# Substitutions in a minibinder against a GP-PDE domain-containing protein

A histidine on a short strand near the N-terminus marks the binding site on this GP-PDE domain-containing protein. Around it lie the first residues of the chain, a glycine-rich loop and the end of a helix. All structures here are models, and whether a substitution strengthens, weakens or maintains binding is decided by computation, not by experiment.

Target sequence: MIKVTGHRGVKGLVPENTLAGFRKAVEIGCHGIELDVRLTSDGQLAVIHDATLDRTTNGKGAVIDRTMTELKTLNAGDGQTIPTLAEVFELLKGSPMNIQIELKGPDTEEPAAEVVREWGFEERVTFTSFFHHRVLRV

Starting binder, 73 residues: QHLVLIAQFGDNEPKEVPVSEEFAKRFVRSDEVAMKFLDEHGVVSKDLYEKFQKGKMTKADYAKITVTLPAHN

In silico complex, binder last:
């Protein structure tokens, strides 16, 4: 069957990498989504593409320099907040969608795998990486 | 506004096609709608579309077709 993936949710209709975008991908019936994760200063997994906050939020500076609580104060477009990976999984738990997670930056692999294991999403998730590190399957 | 559907066959140049949300829903739910659209926009070859119509598509054939929403960088 022809597979359709929502890239960062549904970027063209709603802000990228937000719960609203992922909900829209579910509503359309996409067979999967692709999203990006980065570490925060307190070791949480924020769902965001850029290493900095400036393009997609009203914040400035590097994602790695902020706690997840600090990130949650920001507007990621249309009043949406930056999600955690767990929040996206909560939204998708009732959906059969495949989930492609791009690991952005170093040391994201094990924290991301832990969230996947906590939710029992091992069969639904594929990790990819832009860096030269090996992709870990769950 | 509208969605942009990006469709690519193998390593060919991707095609970006504006679509309504309503059509996107039809596309994701029907291989017949999807393959007809991909053929009409030149994403899949005539030979592949005929293979689809004969029910002879393989797993490898489907794997060469990449479709994403939204369609913007």
């Amino acid at each position: 069957m022809i597979k359709v993936t929502g890239h960062r949710g549904v970027k063209g209709l709603v802000p990228e990498n937000t719960l609203a975008g992922f909900r829209k991908a579910v509503e359309i019936g996409c067979h999967g989504i692709e999203l990006d994760v980065r570490l925060t200063s307190d070791g949480q997994l924020a769902v965001i593409h850029d290493a900095t906050l400036d393009r997609t939020t009203n914040g400035k500076g590097a994602v790695i320099d902020r706690t997840m609580t600090e990130l949650k104060t920001l507007n990621a477009g249309d009043g949406q907040t930056i999600p955690t990976l767990a929040e996206v999984f909560e939204l998708l738990k009732g959906s059969p969608m495949n989930i492609q997670i791009e690991l952005k930056g170093p040391d994201t692999e094990e924290p991301a795998a832990e969230v996947v294991r906590e939710w029992g999403f091992e069969e639904r998730v594929t990790f990819t990486s832009f860096f030269h590190h090996r992709v870990l399957r769950v | 506004q509208h969605l942009v559907l990006i469709a690519q066959f193998g390593d060919n140049e991707p095609k970006e096609v504006p679509v309504s949300e309503e059509f996107a829903k039809r596309f994701v739910r029907s291989d017949e709608v999807a393959m007809k659209f991909l053929d009409e926009h030149g994403v899949v070859s005539k030979d592949l579309y005929e293979k689809f119509q004969k029910g002879k598509m393989t797993k490898a054939d489907y794997a060469k077709i990449t479709v994403t929403l939204p369609a913007h960088n």

The binder's third strand pairs with the target through backbone hydrogen bonds from V67 and L69 to target T5 and H7. Its first helix lies against target V4, K24 and I28, while binder D31, M35, Y62 and I65 gather around target M1 and I2. Each mutant is compared with the parent sequence, meaning the best design up to that point.

## Q1N and V67Y

Following Q1N and V67Y, the binder is predicted to bind far less tightly, and no reliable complex forms in the model. Binder Q1 only grazes target L13 in the parent, whereas V67 rests on target V4 and pairs with T5. A bulky tyrosine may crowd this strand pairing, although the two substitutions are not tested separately.

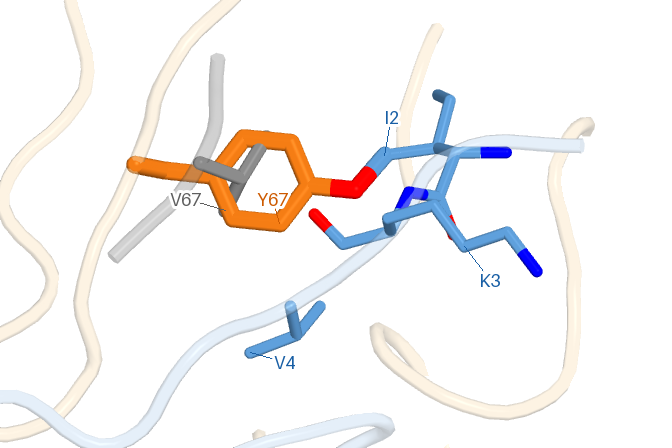
V67Y near target I2, K3 and V4, with the old side chain gray, the new one orange and target residues blue. In every panel, a dashed line is a polar contact in that particular model; the description keeps to bonds found in a majority of the models.

## T68I and P70E

The computed ranking places T68I with P70E above the parent sequence. Binder T68 hardly reaches target T5, but isoleucine packs against target H7. Glutamate at 70 keeps the proline's contact with target K11 and adds a hydrogen bond to H7. Binder Q1 also gains a hydrogen bond to the target G12 backbone, while V28 and L69 each lose a packing contact. Engaging the histidine from two positions plausibly explains the gain, and both substitutions are carried forward.

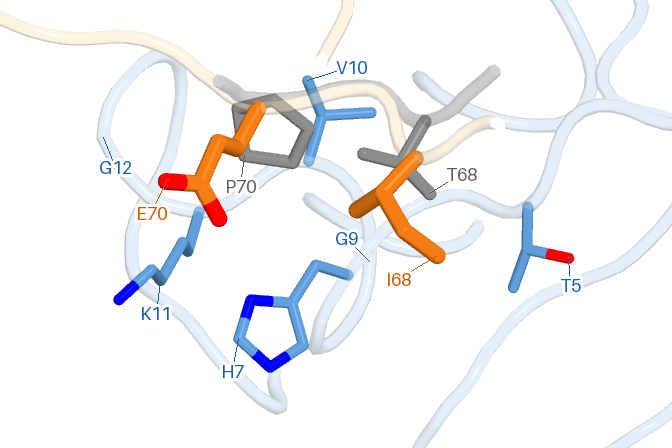
T68I and P70E with target T5, H7 and G9 to G12.

## D11L, D31E and L69K

With D11L, D31E and L69K, the predicted outcome is a steep decline, with no dependable binding mode. In the parent, binder D11 is peripheral, D31 hydrogen-bonds to the target I2 backbone, and L69 pairs with target T5 and H7 while packing against V10 and I28. Placing a charged lysine among those nonpolar side chains is a likely cost, but it is not isolated.

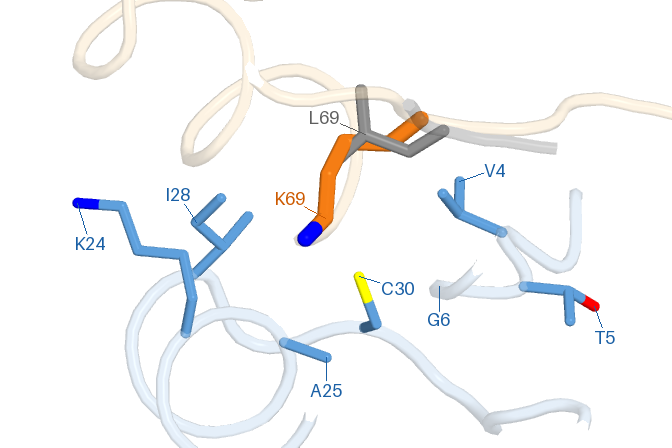
L69K amid target V4, T5, G6, K24, A25, I28 and C30.

## M35F and E70I

Together, M35F and E70I push predicted binding sharply downward. Phenylalanine at 35 contacts target I2 as methionine does. Isoleucine at 70 cannot make the hydrogen bond to target H7 and only brushes H7 and K11, and binder Q1 loses its bond to target G12. The lost polar contacts may account for the drop, though the larger ring at 35 could contribute.

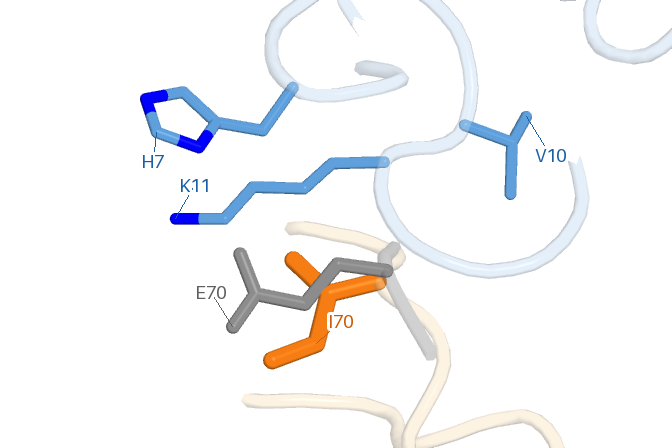
E70I beside target H7, V10 and K11.

## T66I

The modelled effect of T66I on binding is strongly negative. Binder T66 makes only marginal contact with target R134, and isoleucine makes no lasting contact with the target. Binder E70 even gains packing against target H7, so the contacts do not explain the loss.

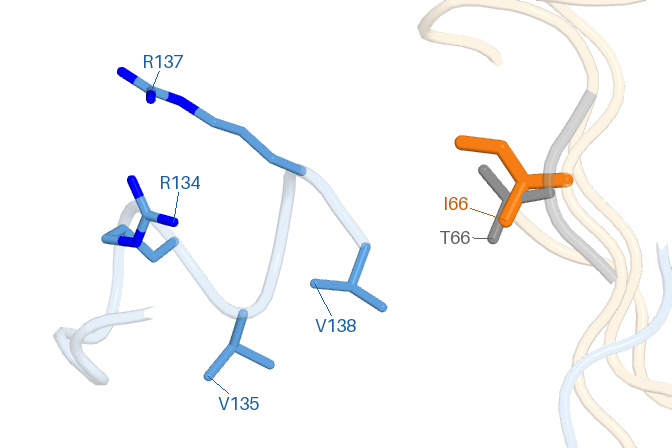
T66I with target R134, V135, R137 and V138.

## L5F and E70R

In the calculations, L5F with E70R appears to compromise binding. Binder position 5 stays at the fringe of target V4 with either side chain. Arginine at 70 gives up the hydrogen bond to target H7 and merely skims V10 and K11, perhaps because its positive charge sits poorly beside the lysine. Binder Q1 again loses its bond to target G12.

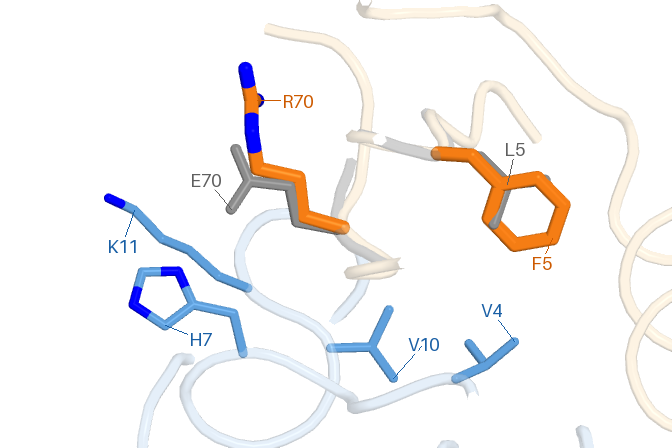
L5F and E70R with target V4, H7, V10 and K11.

## E70H

After E70H, the binder is expected to hold the target much less tightly. Histidine still lies against target K11, but the hydrogen bond to target H7 disappears. As a lone substitution, this gives direct support to glutamate at 70, whose flexible side chain probably presents an acceptor to H7 in a way the ring cannot.

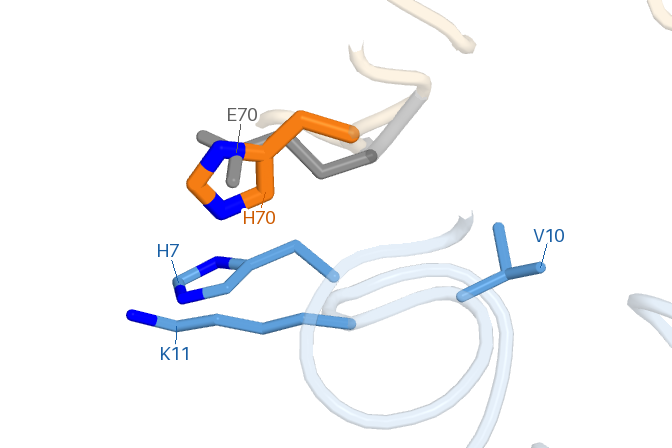
E70H next to target H7, V10 and K11.

## E21D

Predicted binding for E21D falls below that of the parent sequence. Aspartate keeps the salt bridge to target K24, the packing against target I28 and the proximity to the like-charged target E27. The differences arise elsewhere: binder Q1 loses its hydrogen bond to target G12, and L3 moves from target L13 to I28. The shorter side chain may shift how the binder sits, but its own contacts reveal no cause.

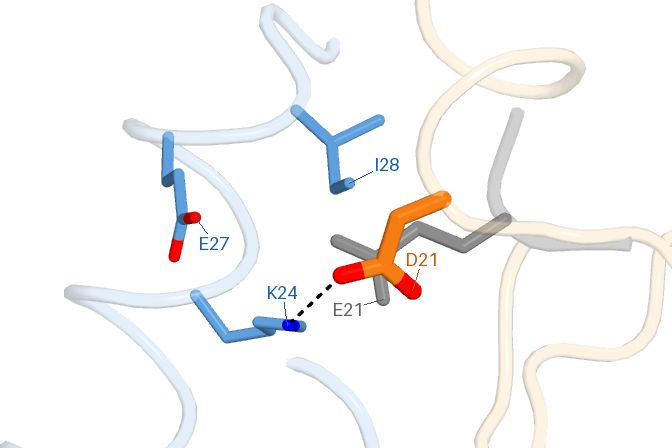
E21D facing target K24, E27 and I28.

## V28A, Y62A and E70L

The combination of V28A, Y62A and E70L brings a decline in computed binding. Alanine at binder position 28 keeps the backbone hydrogen bond to target H31 but no longer reaches V4. Alanine at 62 retains target M1 and loses I2, and leucine at 70 forfeits the hydrogen bond to target H7. A new bond from binder R29 to the target E27 backbone apparently does not offset these losses.

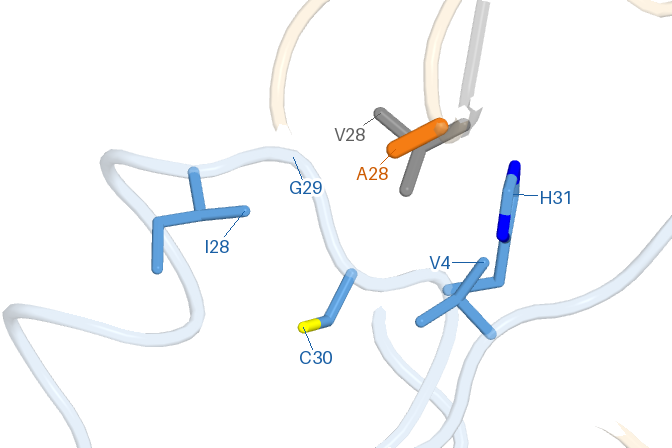
V28A with target V4 and I28 to H31.

## A71P

A71P drives predicted binding far downward, leaving no trustworthy pose. Binder A71 forms a backbone hydrogen bond with target K11 and fits against G12 and L13. Proline lacks an amide hydrogen and restricts the backbone, so it probably disrupts this end of the strand's attachment.

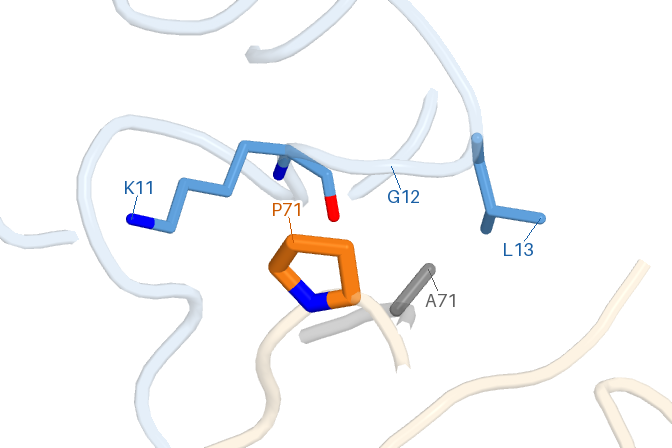
A71P beside target K11, G12 and L13.

## E21R, Y62E and I68P

The predicted effect of E21R, Y62E and I68P is severely negative. Arginine at 21 trades a salt bridge with target K24 for one with E27, and now sits near the like-charged lysine. Glutamate at 62 replaces packing against target M1 and I2 with a hydrogen bond to the M1 backbone. Proline at 68 largely withdraws from target H7 and is poorly suited to a strand. Any of these could outweigh the salt bridge that binder E70 gains with target K11.

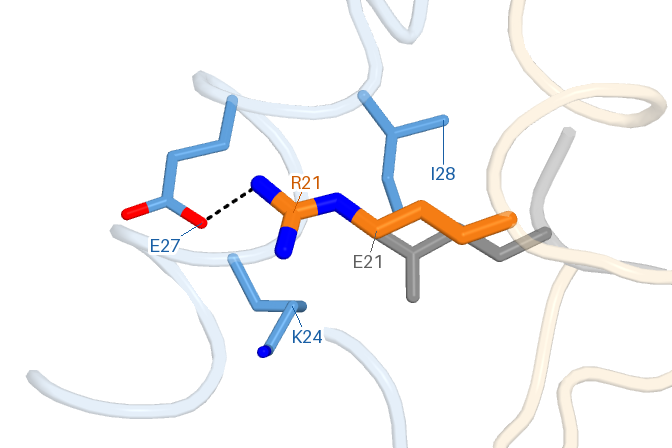
E21R facing target K24, E27 and I28.

## V67I

In the model, V67I appears to be neutral for binding. Isoleucine preserves both the packing against target V4 and the backbone pairing with T5. Both residues are β-branched and suit a strand, and the extra carbon brings no evident benefit. The parent sequence keeps valine.

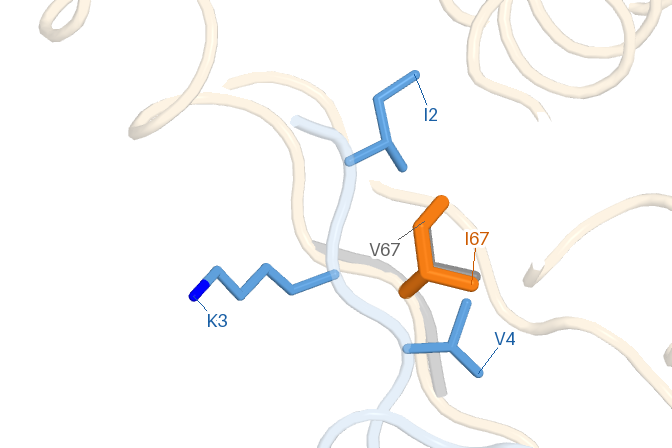
V67I near target I2, K3 and V4.

## A34V

Following A34V, predicted binding is far weaker. Both side chains contact target I2, but in the mutant binder F27 loses its contact with I2 while D31 gains one. Valine may be too bulky for this closely packed spot, and it is also less favorable than alanine in a helix.

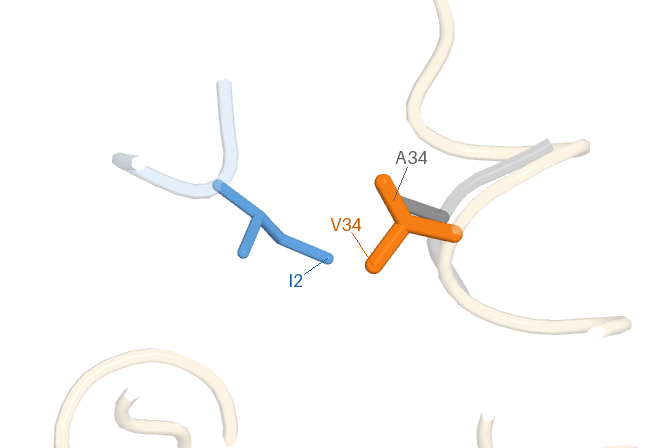
A34V next to target I2.

## A24V, V28I and I68F

The mutant carrying A24V, V28I and I68F is predicted to rank above the parent sequence. Binder position 24 remains barely in reach of target I28. Isoleucine at binder position 28 keeps target V4 and G29 and adds packing against target I28 and H31. Phenylalanine at 68 extends from target H7 to T5 and E34, and binder E70 now packs against H7 as well. The larger side chains at 28 and 68 seem to cover more of the surface, though neither can be credited alone. All three substitutions enter the parent sequence.

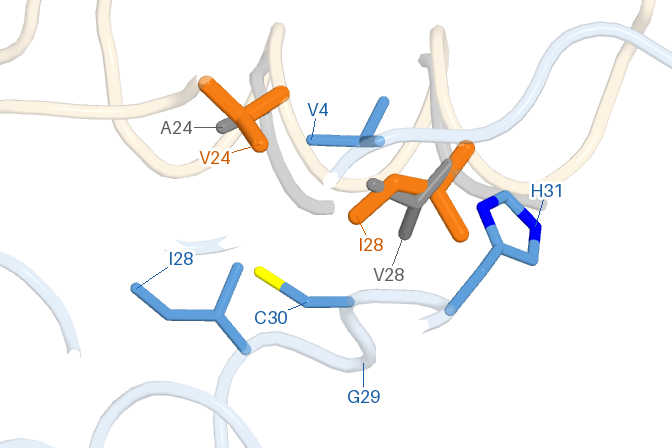
A24V and V28I with target V4 and I28 to H31.

## D31Q

With D31Q, the computed outcome is an improvement in binding. Glutamine keeps the contact with target M1 and the hydrogen bond to the I2 backbone, and also packs against I2. A longer, uncharged side chain plausibly suits these nonpolar neighbors better than aspartate. The gain comes despite binder I28 losing its backbone bond to target H31 and binder E21 leaving target I28. Q31 is carried forward.

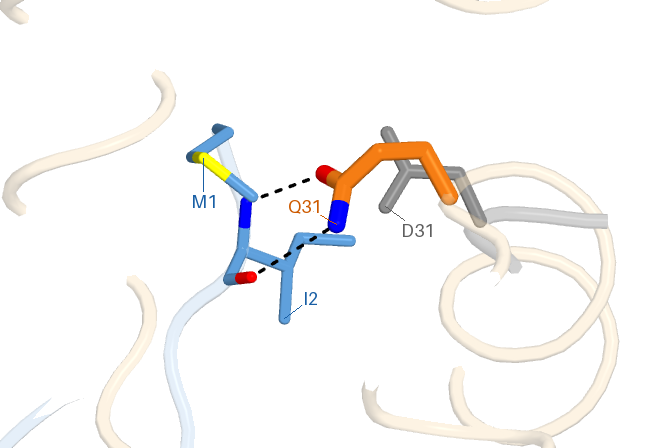
D31Q beside target M1 and I2.

## L38P

L38P sends expected binding steeply downward, and the model finds no convincing complex. Binder L38 packs against target I2 from the second helix. Proline removes much of that side chain and probably distorts the helix that also presents Q31, A34 and M35 to I2.

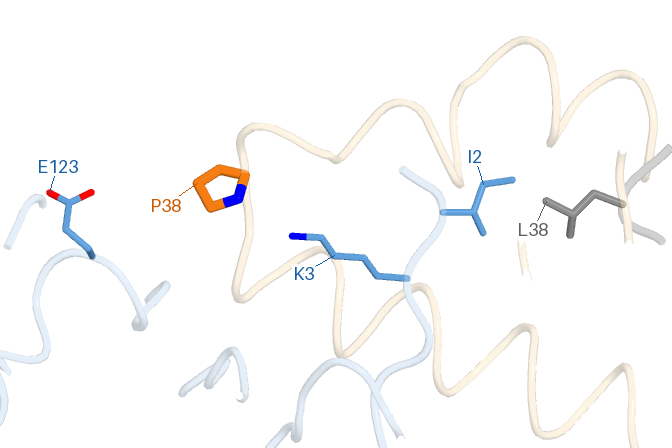
L38P laid onto the parent's pose, with target I2, K3 and E123.

## Y62E, F68T and E70D

The modelled effect of Y62E, F68T and E70D on binding is negative. Glutamate at 62 again exchanges packing against target M1 and I2 for a hydrogen bond to the M1 backbone. Threonine at 68 touches target H7 but not T5 or E34. Aspartate at 70 still hydrogen-bonds to H7 but loses target K11. Reduced packing at all three positions is a reasonable explanation.

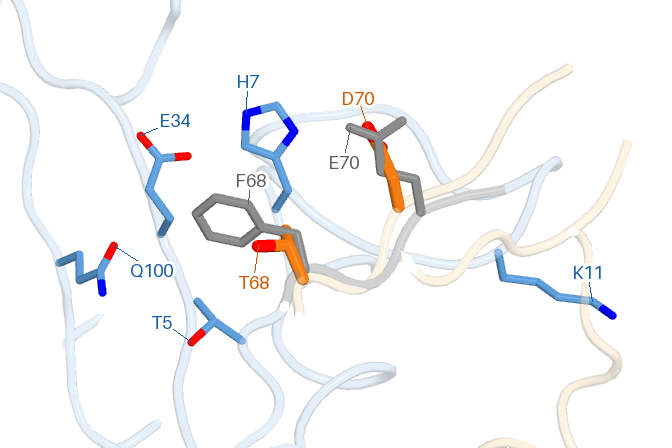
F68T and E70D with target T5, H7, K11, E34 and Q100.

## L38W and E70D

According to the prediction, L38W with E70D appears to weaken binding. Tryptophan at 38, though larger than leucine, scarcely contacts target I2. Aspartate at 70 keeps the glutamate's contacts with target H7 and K11 and adds a salt bridge to K11. This points to position 38 as the likelier cause, although aspartate is never tested alone.

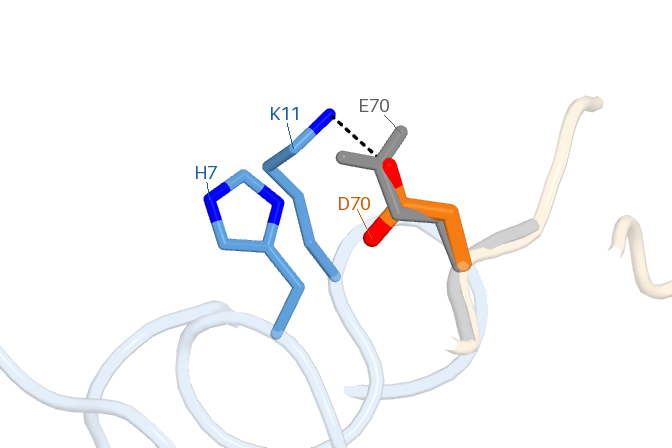
E70D between target H7 and K11.

## The final design

The best design is the parent sequence established by D31Q, which differs from the start by A24V, V28I, D31Q, T68F and P70E. It is predicted to bind far better than the starting binder, and its interface is modelled with confidence.

Final sequence: QHLVLIAQFGDNEPKEVPVSEEFVKRFIRSQEVAMKFLDEHGVVSKDLYEKFQKGKMTKADYAKITVFLEAHN

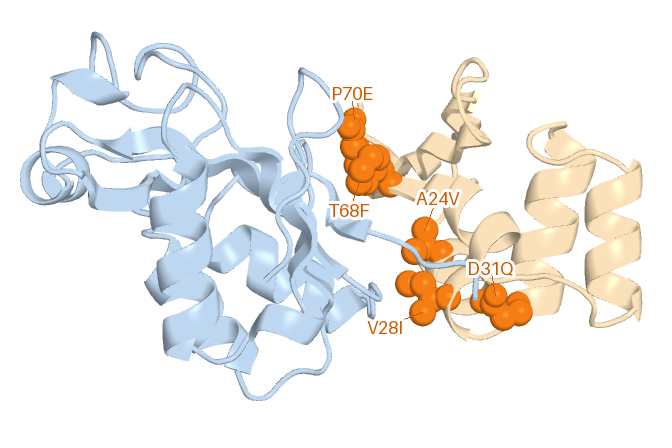
The final complex, with the target pale blue, the binder pale orange and the side chains that differ from the start as orange spheres.

## What the target wants from a binder

The predictions favor a binder strand that pairs with target T5, H7 and K11 through the backbones of positions 67, 69 and 71. The preferred side chains are valine or isoleucine at 67, leucine at 69 against target V10 and I28, and alanine at 71 against G12 and L13. Between them, phenylalanine at 68 covers target H7 and its neighbors, and glutamate at 70 hydrogen-bonds to H7. Every mutant that replaces this glutamate is predicted to bind less well, though most carry other substitutions too.

The other main patch surrounds target M1, I2 and V4. Here the models favor close nonpolar packing from binder F27, I28, A34, M35, L38, Y62 and I65, with an uncharged glutamine at 31 bonding to the I2 backbone. At the edge, they prefer glutamate to aspartate at binder position 21, opposite target K24.

The predictions argue against proline at binder positions 38 and 71, added bulk at 34, histidine at 70 and isoleucine at 66, the last for reasons the contacts leave open. Less certainly, because they appear only in combination, they also disfavor tyrosine at 67, lysine at 69, tryptophan at 38 and loss of the aromatic rings at 62 and 68.